# Mutating an antibody Fv against ribosomal protein uL23

The target is bacterial large ribosomal subunit protein uL23: MESRKIILKPVVTEASMADMDDKRYTFDVDTRATKTQVKKAIEEIFDVKVVKVNILNVRGKLKRMGRYAGYTKKRRKAIVTLSSDSKEIKLFEE

The starting Fv, numbered sequentially along each chain, is: VH: QVELVQSGAEVKKPGESLKISCKGSGYDFTEYYIGWVRQAPGKGLEWMGEIEPYDGSAEYSPSFQGQVTISADKSISTAYLQWSSLKASDTAMYYCARLNGDRNSADYWGQGTLVTVSS VL: DIALTQPASVSGSPGQSITISCTGTSSDIGGYNEVSWYQQHPGKAPKLMIYEVSNRPSGVSNRFSGSKSGNTASLTISGLQAEDEADYYCSSLGSSNNLTVFGGGTKLTVL

A model of the two together, with the target as the first chain:
């Protein structure tokens, strides 16, 4: 699976922004992605060195959509830890 | 091998505090929710709430909101269920369970912690 | 929120098939596939038997099968054996908070 299909978007919350000080970055990833695929994809996209990947499968939610009920898409969240000598990932460019 | 090991049985009086634990092993503890389930004697299962261990965020079923605190210490792979002031109606078996968010199912369960609250 | 109704008890003879129903109190069960089934023997923790309506975890006998029709999920146990005697709980998700809701449980007696 190509790297751009594995890494979907950054997750930006107060918690994930605080983690960036420790070179930890959170992304939504493809629901089939493995830790190895995420590591390789992040290293390739951002030219960084990844030492750890943590993954959480986030529940879908029941939502009303007009006159129908349905679930929001299930998500796979990856927390990527960079090595201390790696450059940072810049999620907010000037 | 995935395993959830809970703290031992407790005998308490009304008004006392209590914190029971659930230690996970054989998997990355931060990658699954931990849920807590109450079963009163002779009664059915009740989902009390759950926690995402990585960021510590907990959600509670409506009838348990404000009644208990769910927490986790990811450095020791342990989740907790806590009461500030026990009631006799808190007498029950309490299970922790690992929840797979992808499948919305509790695939591994602790052995249970019996809590008895009586004067 | 959603309530799940199960019969209080069911019974069957060894070798027969039985079915346990789980009906939502609203039509929302029919709109999603988040139904699970748990087996609980006396004094033991529950065990996951079926997830996502019809899927068996590794190590669960193919005598256990799940299905859904409309607002009712069903657990079917074929080739009934004495060790199948237990309490069975269905579960689904609450509509407001996405948390687990259990049915009231069904006691299965093997005659």
């Amino acid at each position: 699976m190509e790297s751009r299909k594995i890494i979907l978007k950054p997750v930006v919350t107060e918690a994930s922004m605080a983690d960036m000080d420790d070179k930890r970055y959170t992304f939504d990833v493809d629901t089939r992605a493995t830790k190895t695929q995420v590591k390789k994809a992040i290293e390739e996209i951002f030219d960084v060195k990844v030492v750890k990947v943590n993954i959480l499968n986030v529940r879908g939610k029941l939502k009303r959509m007009g006159r129908y009920a349905g679930y929001t898409k299930k998500r796979r969240k990856a927390i990527v830890t960079l090595s201390s000598d790696s450059k940072e990932i810049k999620l907010f460019e000037e | 091998q995935v395993e959830l090991v809970q703290s031992g049985a407790e005998v308490k009086k009304p008004g006392e505090s209590l914190k029971i634990s659930c230690k996970g092993s054989g998997y990355d503890f931060t990658e699954y929710y931990i849920g807590w389930v109450r079963q009163a004697p002779g009664k059915g299962l009740e989902w009390m709430g759950e926690i995402e261990p990585y960021d510590g965020s907990a959600e509670y079923s409506p009838s348990f909101q404000g009644q208990v605190t769910i927490s986790a210490d990811k450095s020791i792979s342990t989740a907790y269920l806590q009461w500030s002031s026990l009631k006799a109606s808190d007498t029950a078996m309490y299970y922790c369970a690992r929840l797979n968010g992808d499948r919305n199912s509790a695939d591994y369960w602790g052995q249970g912690t019996l809590v008895t609250v009586s004067s | 929120d959603i309530a799940l109704t199960q019969p209080a008890s069911v019974s069957g003879s060894p070798g027969q098939s039985i079915t346990i129903s789980c009906t939502g109190t609203s039509s929302d069960i029919g709109g999603y596939n988040e139904v699970s089934w748990y087996q609980q023997h006396p004094g033991k923790a529950p065990k996951l038997m079926i997830y996502e309506v019809s899927n068996r975890p590794s190590g669960v006998s193919n005598r256990f099968s799940g299905s859904k029709s409309g607002n009712t999920a069903s657990l079917t146990i074929s080739g009934l054996q004495a060790e199948d005697e237990a309490d069975y709980y269905c579960s689904s998700l609450g509509s407001s908070n996405n948390l687990t809701v259990f049915g009231g449980g069904t006691k299965l007696t093997v005659l």

All structures and effects described here are computed predictions of the binding interface, not measurements.

1. What does VH G101Y with VL L93F do to the starting design? The pair is predicted to impair binding. Originally, VH Gly101 grazes target Asn57, Val58, Arg59 and Lys74, while VL Leu93 rests against target Tyr71. The mutant cannot be placed reliably on the target. Either new ring might crowd the interface, but their effects cannot be separated. The starting design remains the incumbent.

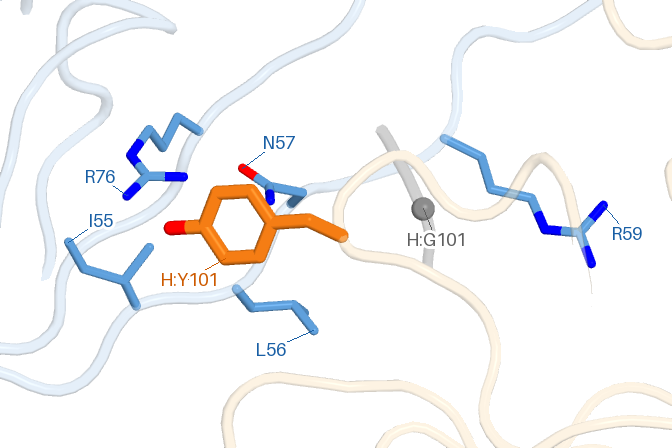
VH G101Y overlaid on the earlier pose near target Ile55, Leu56, Asn57, Arg59 and Arg76, with the old residue gray, the new orange and the target's residues blue. Each close-up shows one of several predicted models, with close polar atoms joined by dashes; the description keeps to bonds found in a majority of the models.

2. How does VH Y54D fare? Predicted affinity decreases sharply. VH Tyr54 lies against target Ile79, and with aspartate no dependable binding arrangement emerges. A short, charged side chain is probably a poor substitute for a ring covering a hydrophobic strand residue.

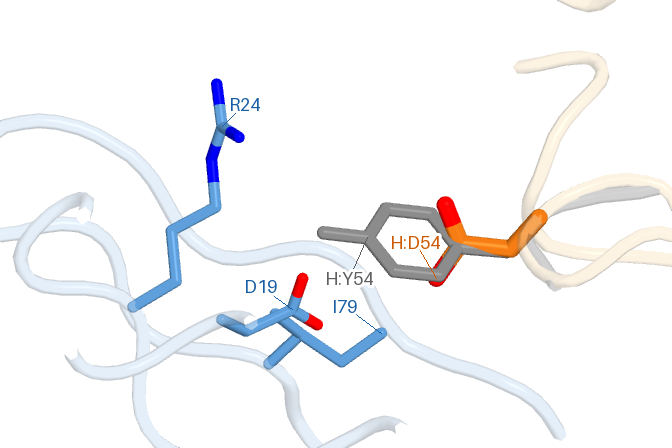
VH Y54D overlaid on the earlier pose, with target Asp19, Arg24 and Ile79.

3. What follows from VH L99F? The modelled interaction gets weaker. Both side chains contact target Arg59, but VH Asn104 stops packing against that arginine and VH Glu31 loses its hydrogen bond to the backbone of target Ile55. Accommodating phenylalanine seems to cost contacts elsewhere.

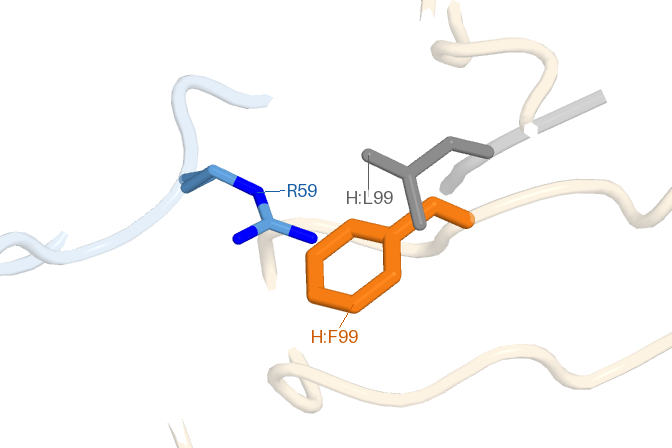
VH L99F beside target Arg59.

4. What is the effect of VL E34F? It is predicted to impair binding. VL Glu34, in CDR-L1, touches target Tyr71 and forms a salt bridge with target Lys74. Phenylalanine cannot supply that charge pairing, which may explain the result, though the mutant's placement is uncertain.

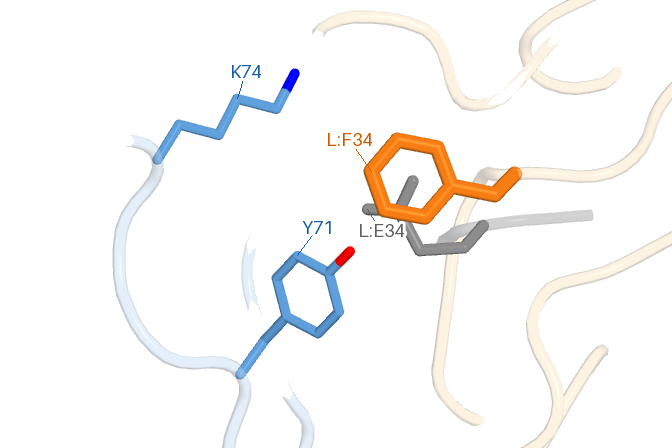
VL E34F with target Tyr71 and Lys74.

5. Does VH N100G make a difference? The modelled interaction gets much weaker. VH Asn100 only brushes target Asn57, and the mutant has no trustworthy pose, so direct contacts do not explain the loss. Glycine may make CDR-H3 too flexible to hold its shape.

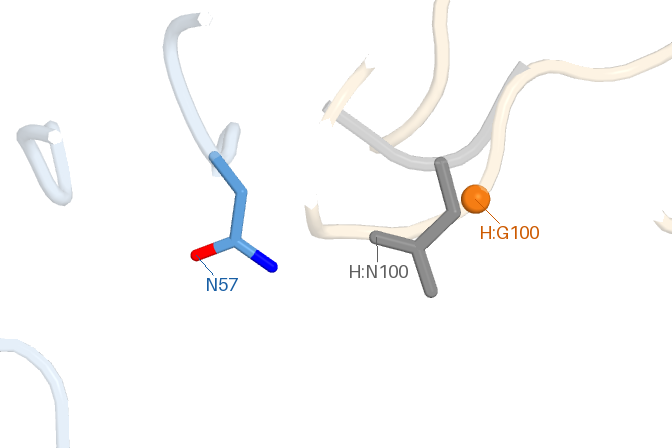
VH N100G overlaid on the earlier pose, beside target Asn57.

6. What happens with VH D28T/E31S? Predicted affinity decreases greatly. Both original CDR-H1 acids form salt bridges with target Lys35. VH Asp28 also hydrogen-bonds to target Asn54, while VH Glu31 lies against target Ile55 and bonds to its backbone. The mutant finds no convincing position, plausibly because two small neutral residues cannot replace this acidic anchor.

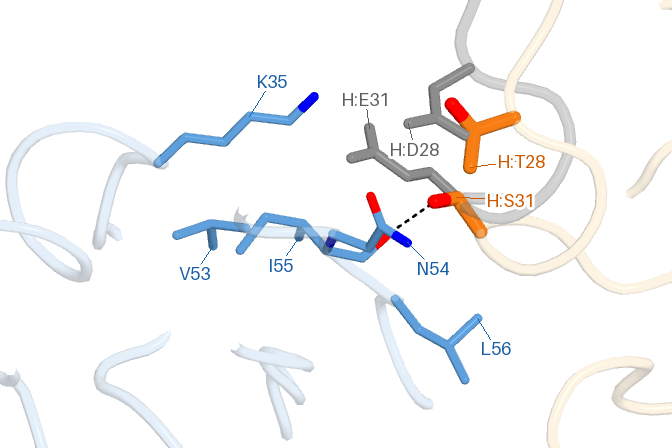
VH D28T/E31S with target Lys35, Asn54, Ile55 and Leu56.

7. How does VH D55Y with VL Y32H compare? It is predicted to improve binding and becomes the incumbent. VH Asp55 has no lasting target contact, whereas tyrosine reaches from CDR-H2 to target Ala15 and Ile79 and hydrogen-bonds to target Asp19. VL His32 only grazes target Leu62, giving up the old tyrosine's packing against target Leu62 and Tyr71. CDR-H1 also trades bonds to target Asn54 and one salt bridge to target Lys35 for bonds to target Asn57. The new ring and hydroxyl suit their mixed hydrophobic and polar patch and may drive the gain, but neither mutation is tested alone.

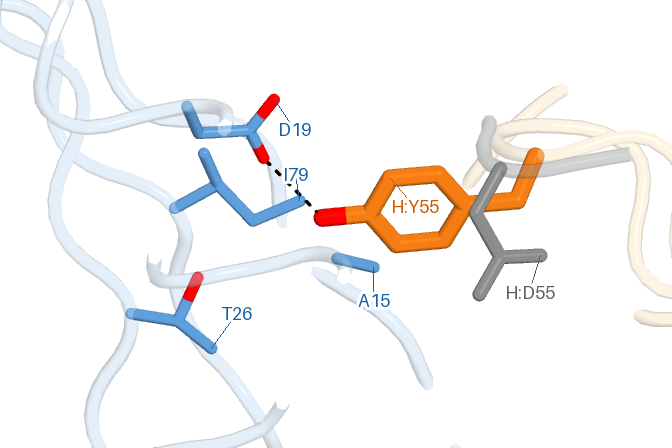
VH D55Y with target Ala15, Asp19, Thr26 and Ile79.

8. What does VH E31Y do? The modelled interaction becomes far weaker. In the incumbent, VH Glu31 sits against target Ile55 and hydrogen-bonds to target Asn57 through both backbone and side chain. The mutant's pose is unresolved, but a bulky neutral ring probably fits poorly into this close polar network.

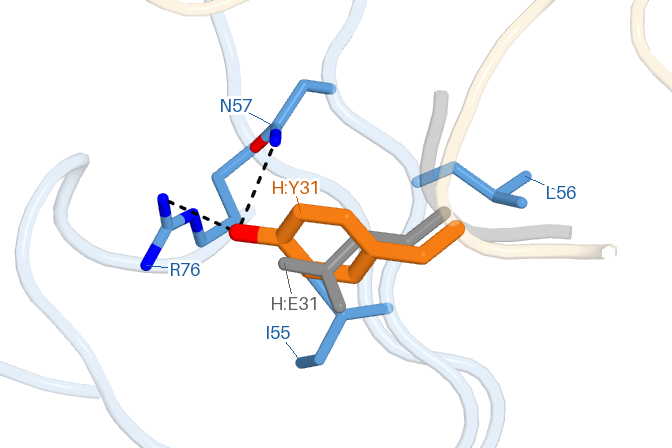
VH E31Y with target Ile55, Leu56, Asn57 and Arg76.

9. What comes of VH L99Y with VL N98P? Predicted affinity increases, and both mutations are carried forward. VH Tyr99 keeps leucine's contact with target Arg59. VL Pro98 gives up asparagine's contacts along target Arg59 to Leu62, and salt bridges to target Lys74 and Arg76 disappear. In exchange, VH Glu31 regains target Lys35, VH Tyr33 meets target Arg59, and VH Asn104 bonds to the backbone of target Gly60. The mutated residues' own contacts do not explain the gain, which may be indirect, perhaps through proline stiffening CDR-L3.

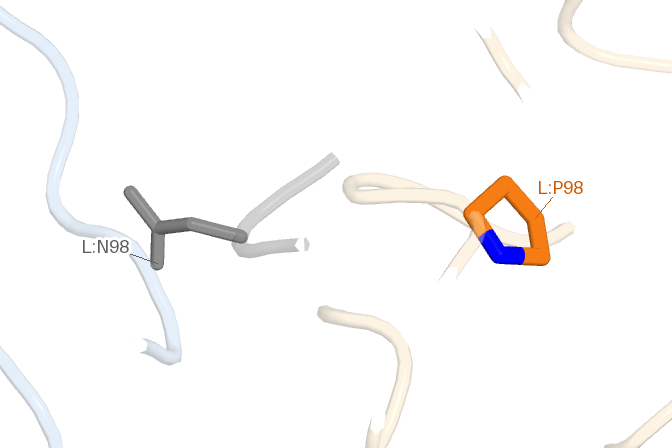
VL N98P, with the old binder overlaid on the new pose and no target residue close enough to draw.

10. How does VH Y33G turn out? The mutation is predicted to impair binding. Glycine removes the ring lying against target Arg59, and VH Glu52 loses its contact with target Leu56. New hydrogen bonds elsewhere apparently fail to compensate, suggesting that an aromatic face is a useful partner for this arginine.

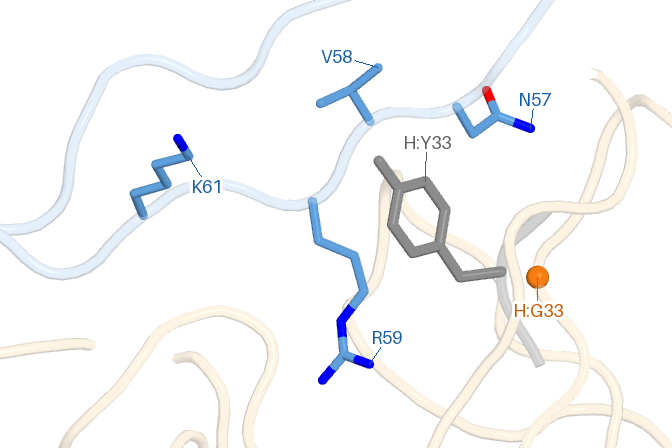
VH Y33G with target Asn57, Val58, Arg59 and Lys61.

11. What about VH Y99D with VL L99I? The modelled interaction weakens. VH Asp99 replaces packing against target Arg59 with a salt bridge, while VL Ile99 loses leucine's faint contact with target Leu62. VH Glu50 stops packing against the arginine, and VH Glu31 switches from target Lys35 to Arg76. The new salt bridge may not repay the cost of stripping water from aspartate, although the VL mutation could also contribute.

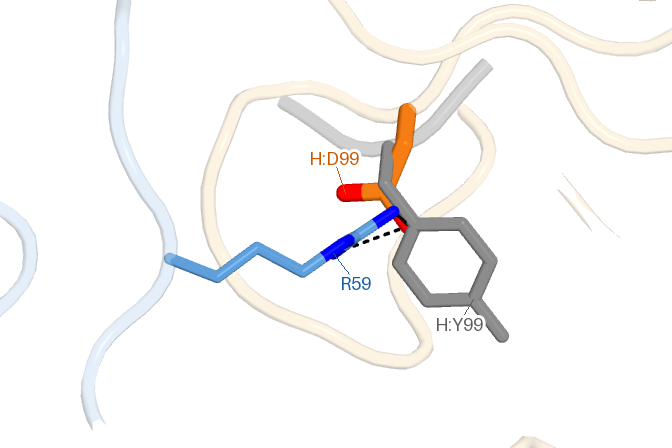
VH Y99D beside target Arg59.

12. Where does VL L93M/L99E lead? Predicted affinity decreases steeply. VL Met93 retains leucine's contacts with target Lys61 and Leu62 but loses target Tyr71. VL Glu99 finds no stable partner where leucine grazed target Leu62, and VL His32 loses its packing there too. Reduced hydrophobic cover and an unpaired charge are both plausible causes.

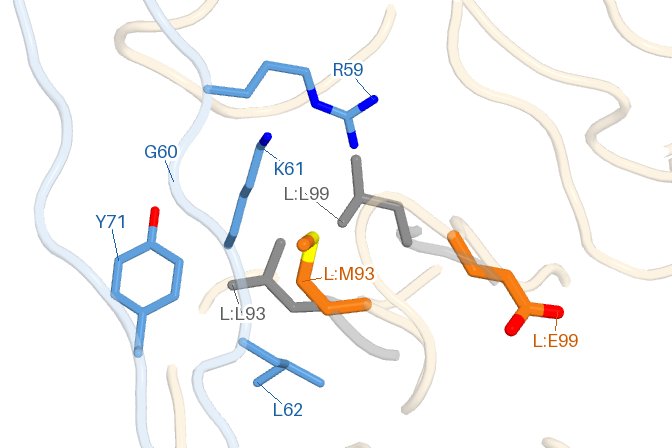
VL L93M/L99E with target Lys61, Leu62 and Tyr71.

13. What results from VH Y99I? Predicted affinity is essentially unchanged, so the incumbent stays. Isoleucine makes only glancing contact with target Arg59, and VH Asn104 packs against the arginine as VH Tyr33 and Glu50 cease to. An aromatic ring therefore seems unnecessary at VH position 99.

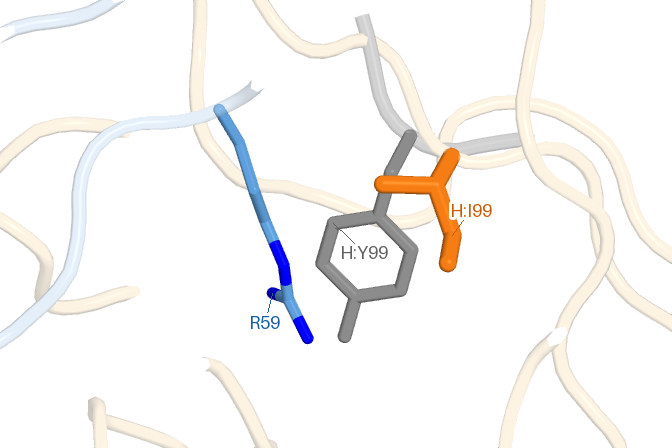
VH Y99I beside target Arg59.

14. How does the design respond to VH G101L? The modelled interaction gets stronger, making this mutant the incumbent. Where glycine merely skims the surface, leucine nestles against target Asn57, Val58, Arg59 and Lys74. The pose shifts: VH Thr30 and Tyr33 gain hydrogen bonds to the target backbone, and VH Glu31 exchanges target Lys35 for Arg76. This single mutation earns the credit, probably by filling space beside the valine and the hydrocarbon stems of the two basic residues.

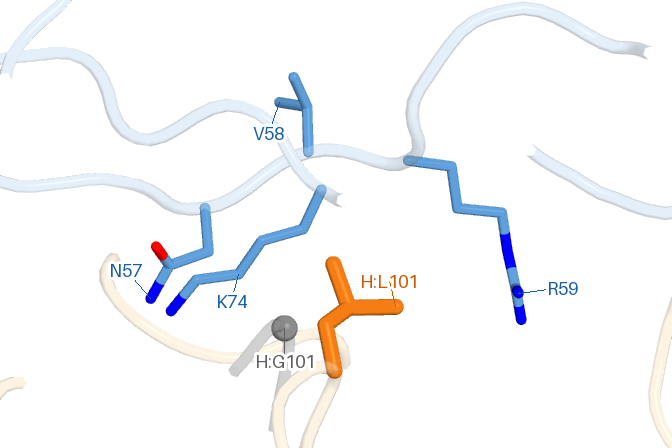
VH G101L with target Asn57, Val58, Arg59 and Lys74.

15. What does VL S95K/N97I bring? The modelled interaction stays about level, and neither mutation is kept. VL Ser95 bonds through its backbone to target Arg64, whereas lysine only brushes target Leu62, Ala69 and Tyr71. VL Ile97 loses asparagine's marginal contact with target Tyr71. These CDR-L3 side chains appear to matter little, unless their effects cancel.

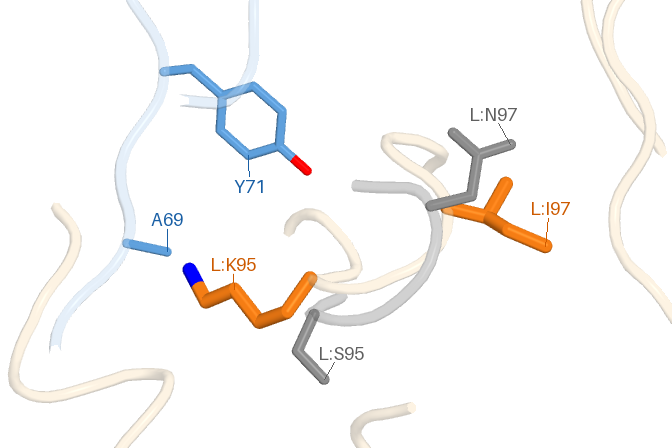
VL S95K/N97I with target Ala69 and Tyr71.

16. How does VH Y33M/Y99R fare? It is predicted to impair binding severely. VH Tyr33 lies against target Val58 and Arg59 and bonds to the latter's backbone, while methionine just grazes target Asn57. VH Arg99 replaces a light tyrosine contact with a positive charge close to target Arg59. Lost packing and charge repulsion probably combine, and the former agrees with the result for VH Y33G.

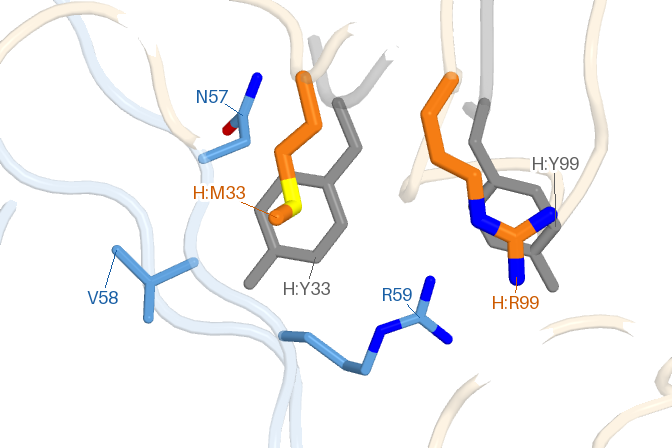
VH Y33M/Y99R with target Asn57, Val58 and Arg59.

17. What is the outcome of VH L101F with VL L93F? There is a large decrease in predicted affinity. VH Phe101 keeps leucine's other contacts but loses target Val58, and neighbouring VH Asp102 stops packing against target Lys74. VL Phe93 touches target Tyr71, as leucine does. A flat ring may fit VH position 101 less well than leucine, but both mutants with a ring there also carry VL L93F, so either site could be responsible.

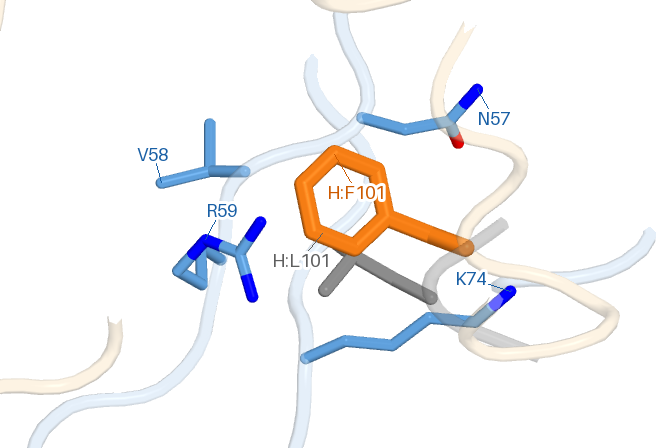
VH L101F with target Asn57, Val58, Arg59 and Lys74.

18. What happens with VH Y55V and VL S27W? The modelled interaction gets weaker. VH Tyr55 rests against target Ala15, whereas valine makes no lasting contact. VL Trp27 meets target Ala69 in place of serine's contact with target Arg67. Valine is plausibly too short to reach the target helix, though the tryptophan may share the blame.

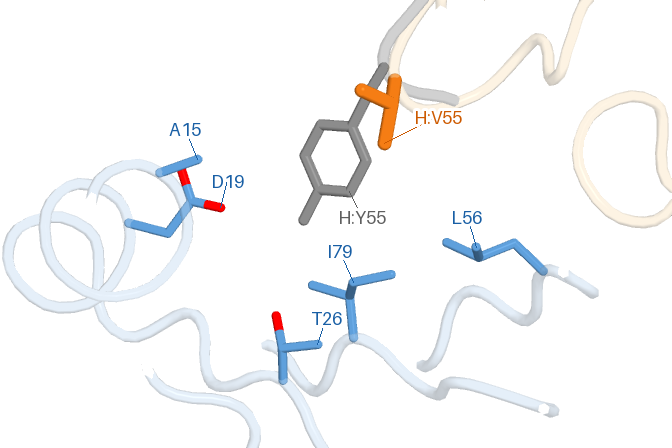
VH Y55V with target Ala15, Asp19, Thr26, Leu56 and Ile79.

The best design overall carries VH D55Y/L99Y/G101L and VL Y32H/N98P. Its interface is confidently modelled, and its predicted binding is far stronger than that of the starting design.

Its sequence is: VH: QVELVQSGAEVKKPGESLKISCKGSGYDFTEYYIGWVRQAPGKGLEWMGEIEPYYGSAEYSPSFQGQVTISADKSISTAYLQWSSLKASDTAMYYCARYNLDRNSADYWGQGTLVTVSS VL: DIALTQPASVSGSPGQSITISCTGTSSDIGGHNEVSWYQQHPGKAPKLMIYEVSNRPSGVSNRFSGSKSGNTASLTISGLQAEDEADYYCSSLGSSNPLTVFGGGTKLTVL

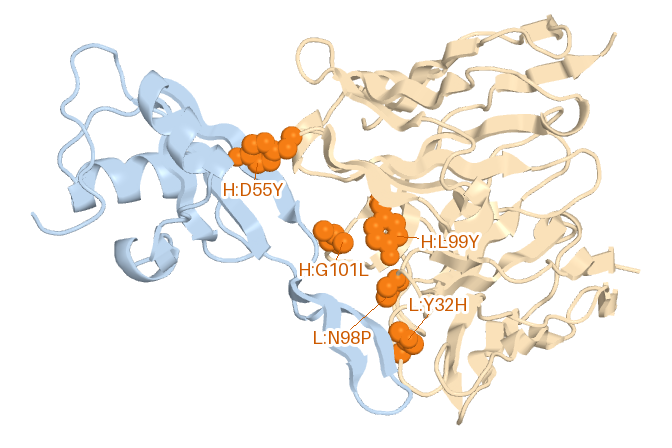
The final complex, with the target pale blue, the binder pale orange and side chains that differ from the start as orange spheres.

The predictions favor a binder that closely covers the target's strand and loop from Asn54 to Arg59. The clearest evidence, from single mutations, supports leucine at VH 101 against target Val58 and its neighbours, tyrosine at VH 33 against target Arg59, and tyrosine at VH 54 over target Leu56 and Ile79. Paired mutations give more tentative support to VH Tyr55 reaching target Ala15, and to VL Leu93 and Pro98 beside target Tyr71.

Around this core, the models favor acids facing the target's basic residues: VH Asp28 with target Lys35, VH Glu31 with target Arg76, VH Glu50 with target Arg59, and VH Asp102 with target Lys74. They accept tyrosine or isoleucine at VH 99, but mutants placing either charge there fare worse. They also argue against neutralizing the CDR-H1 acids, putting a ring at VL 34, replacing VH Asn100 with glycine, or stripping the rings from the tyrosines at VH 33 and 54.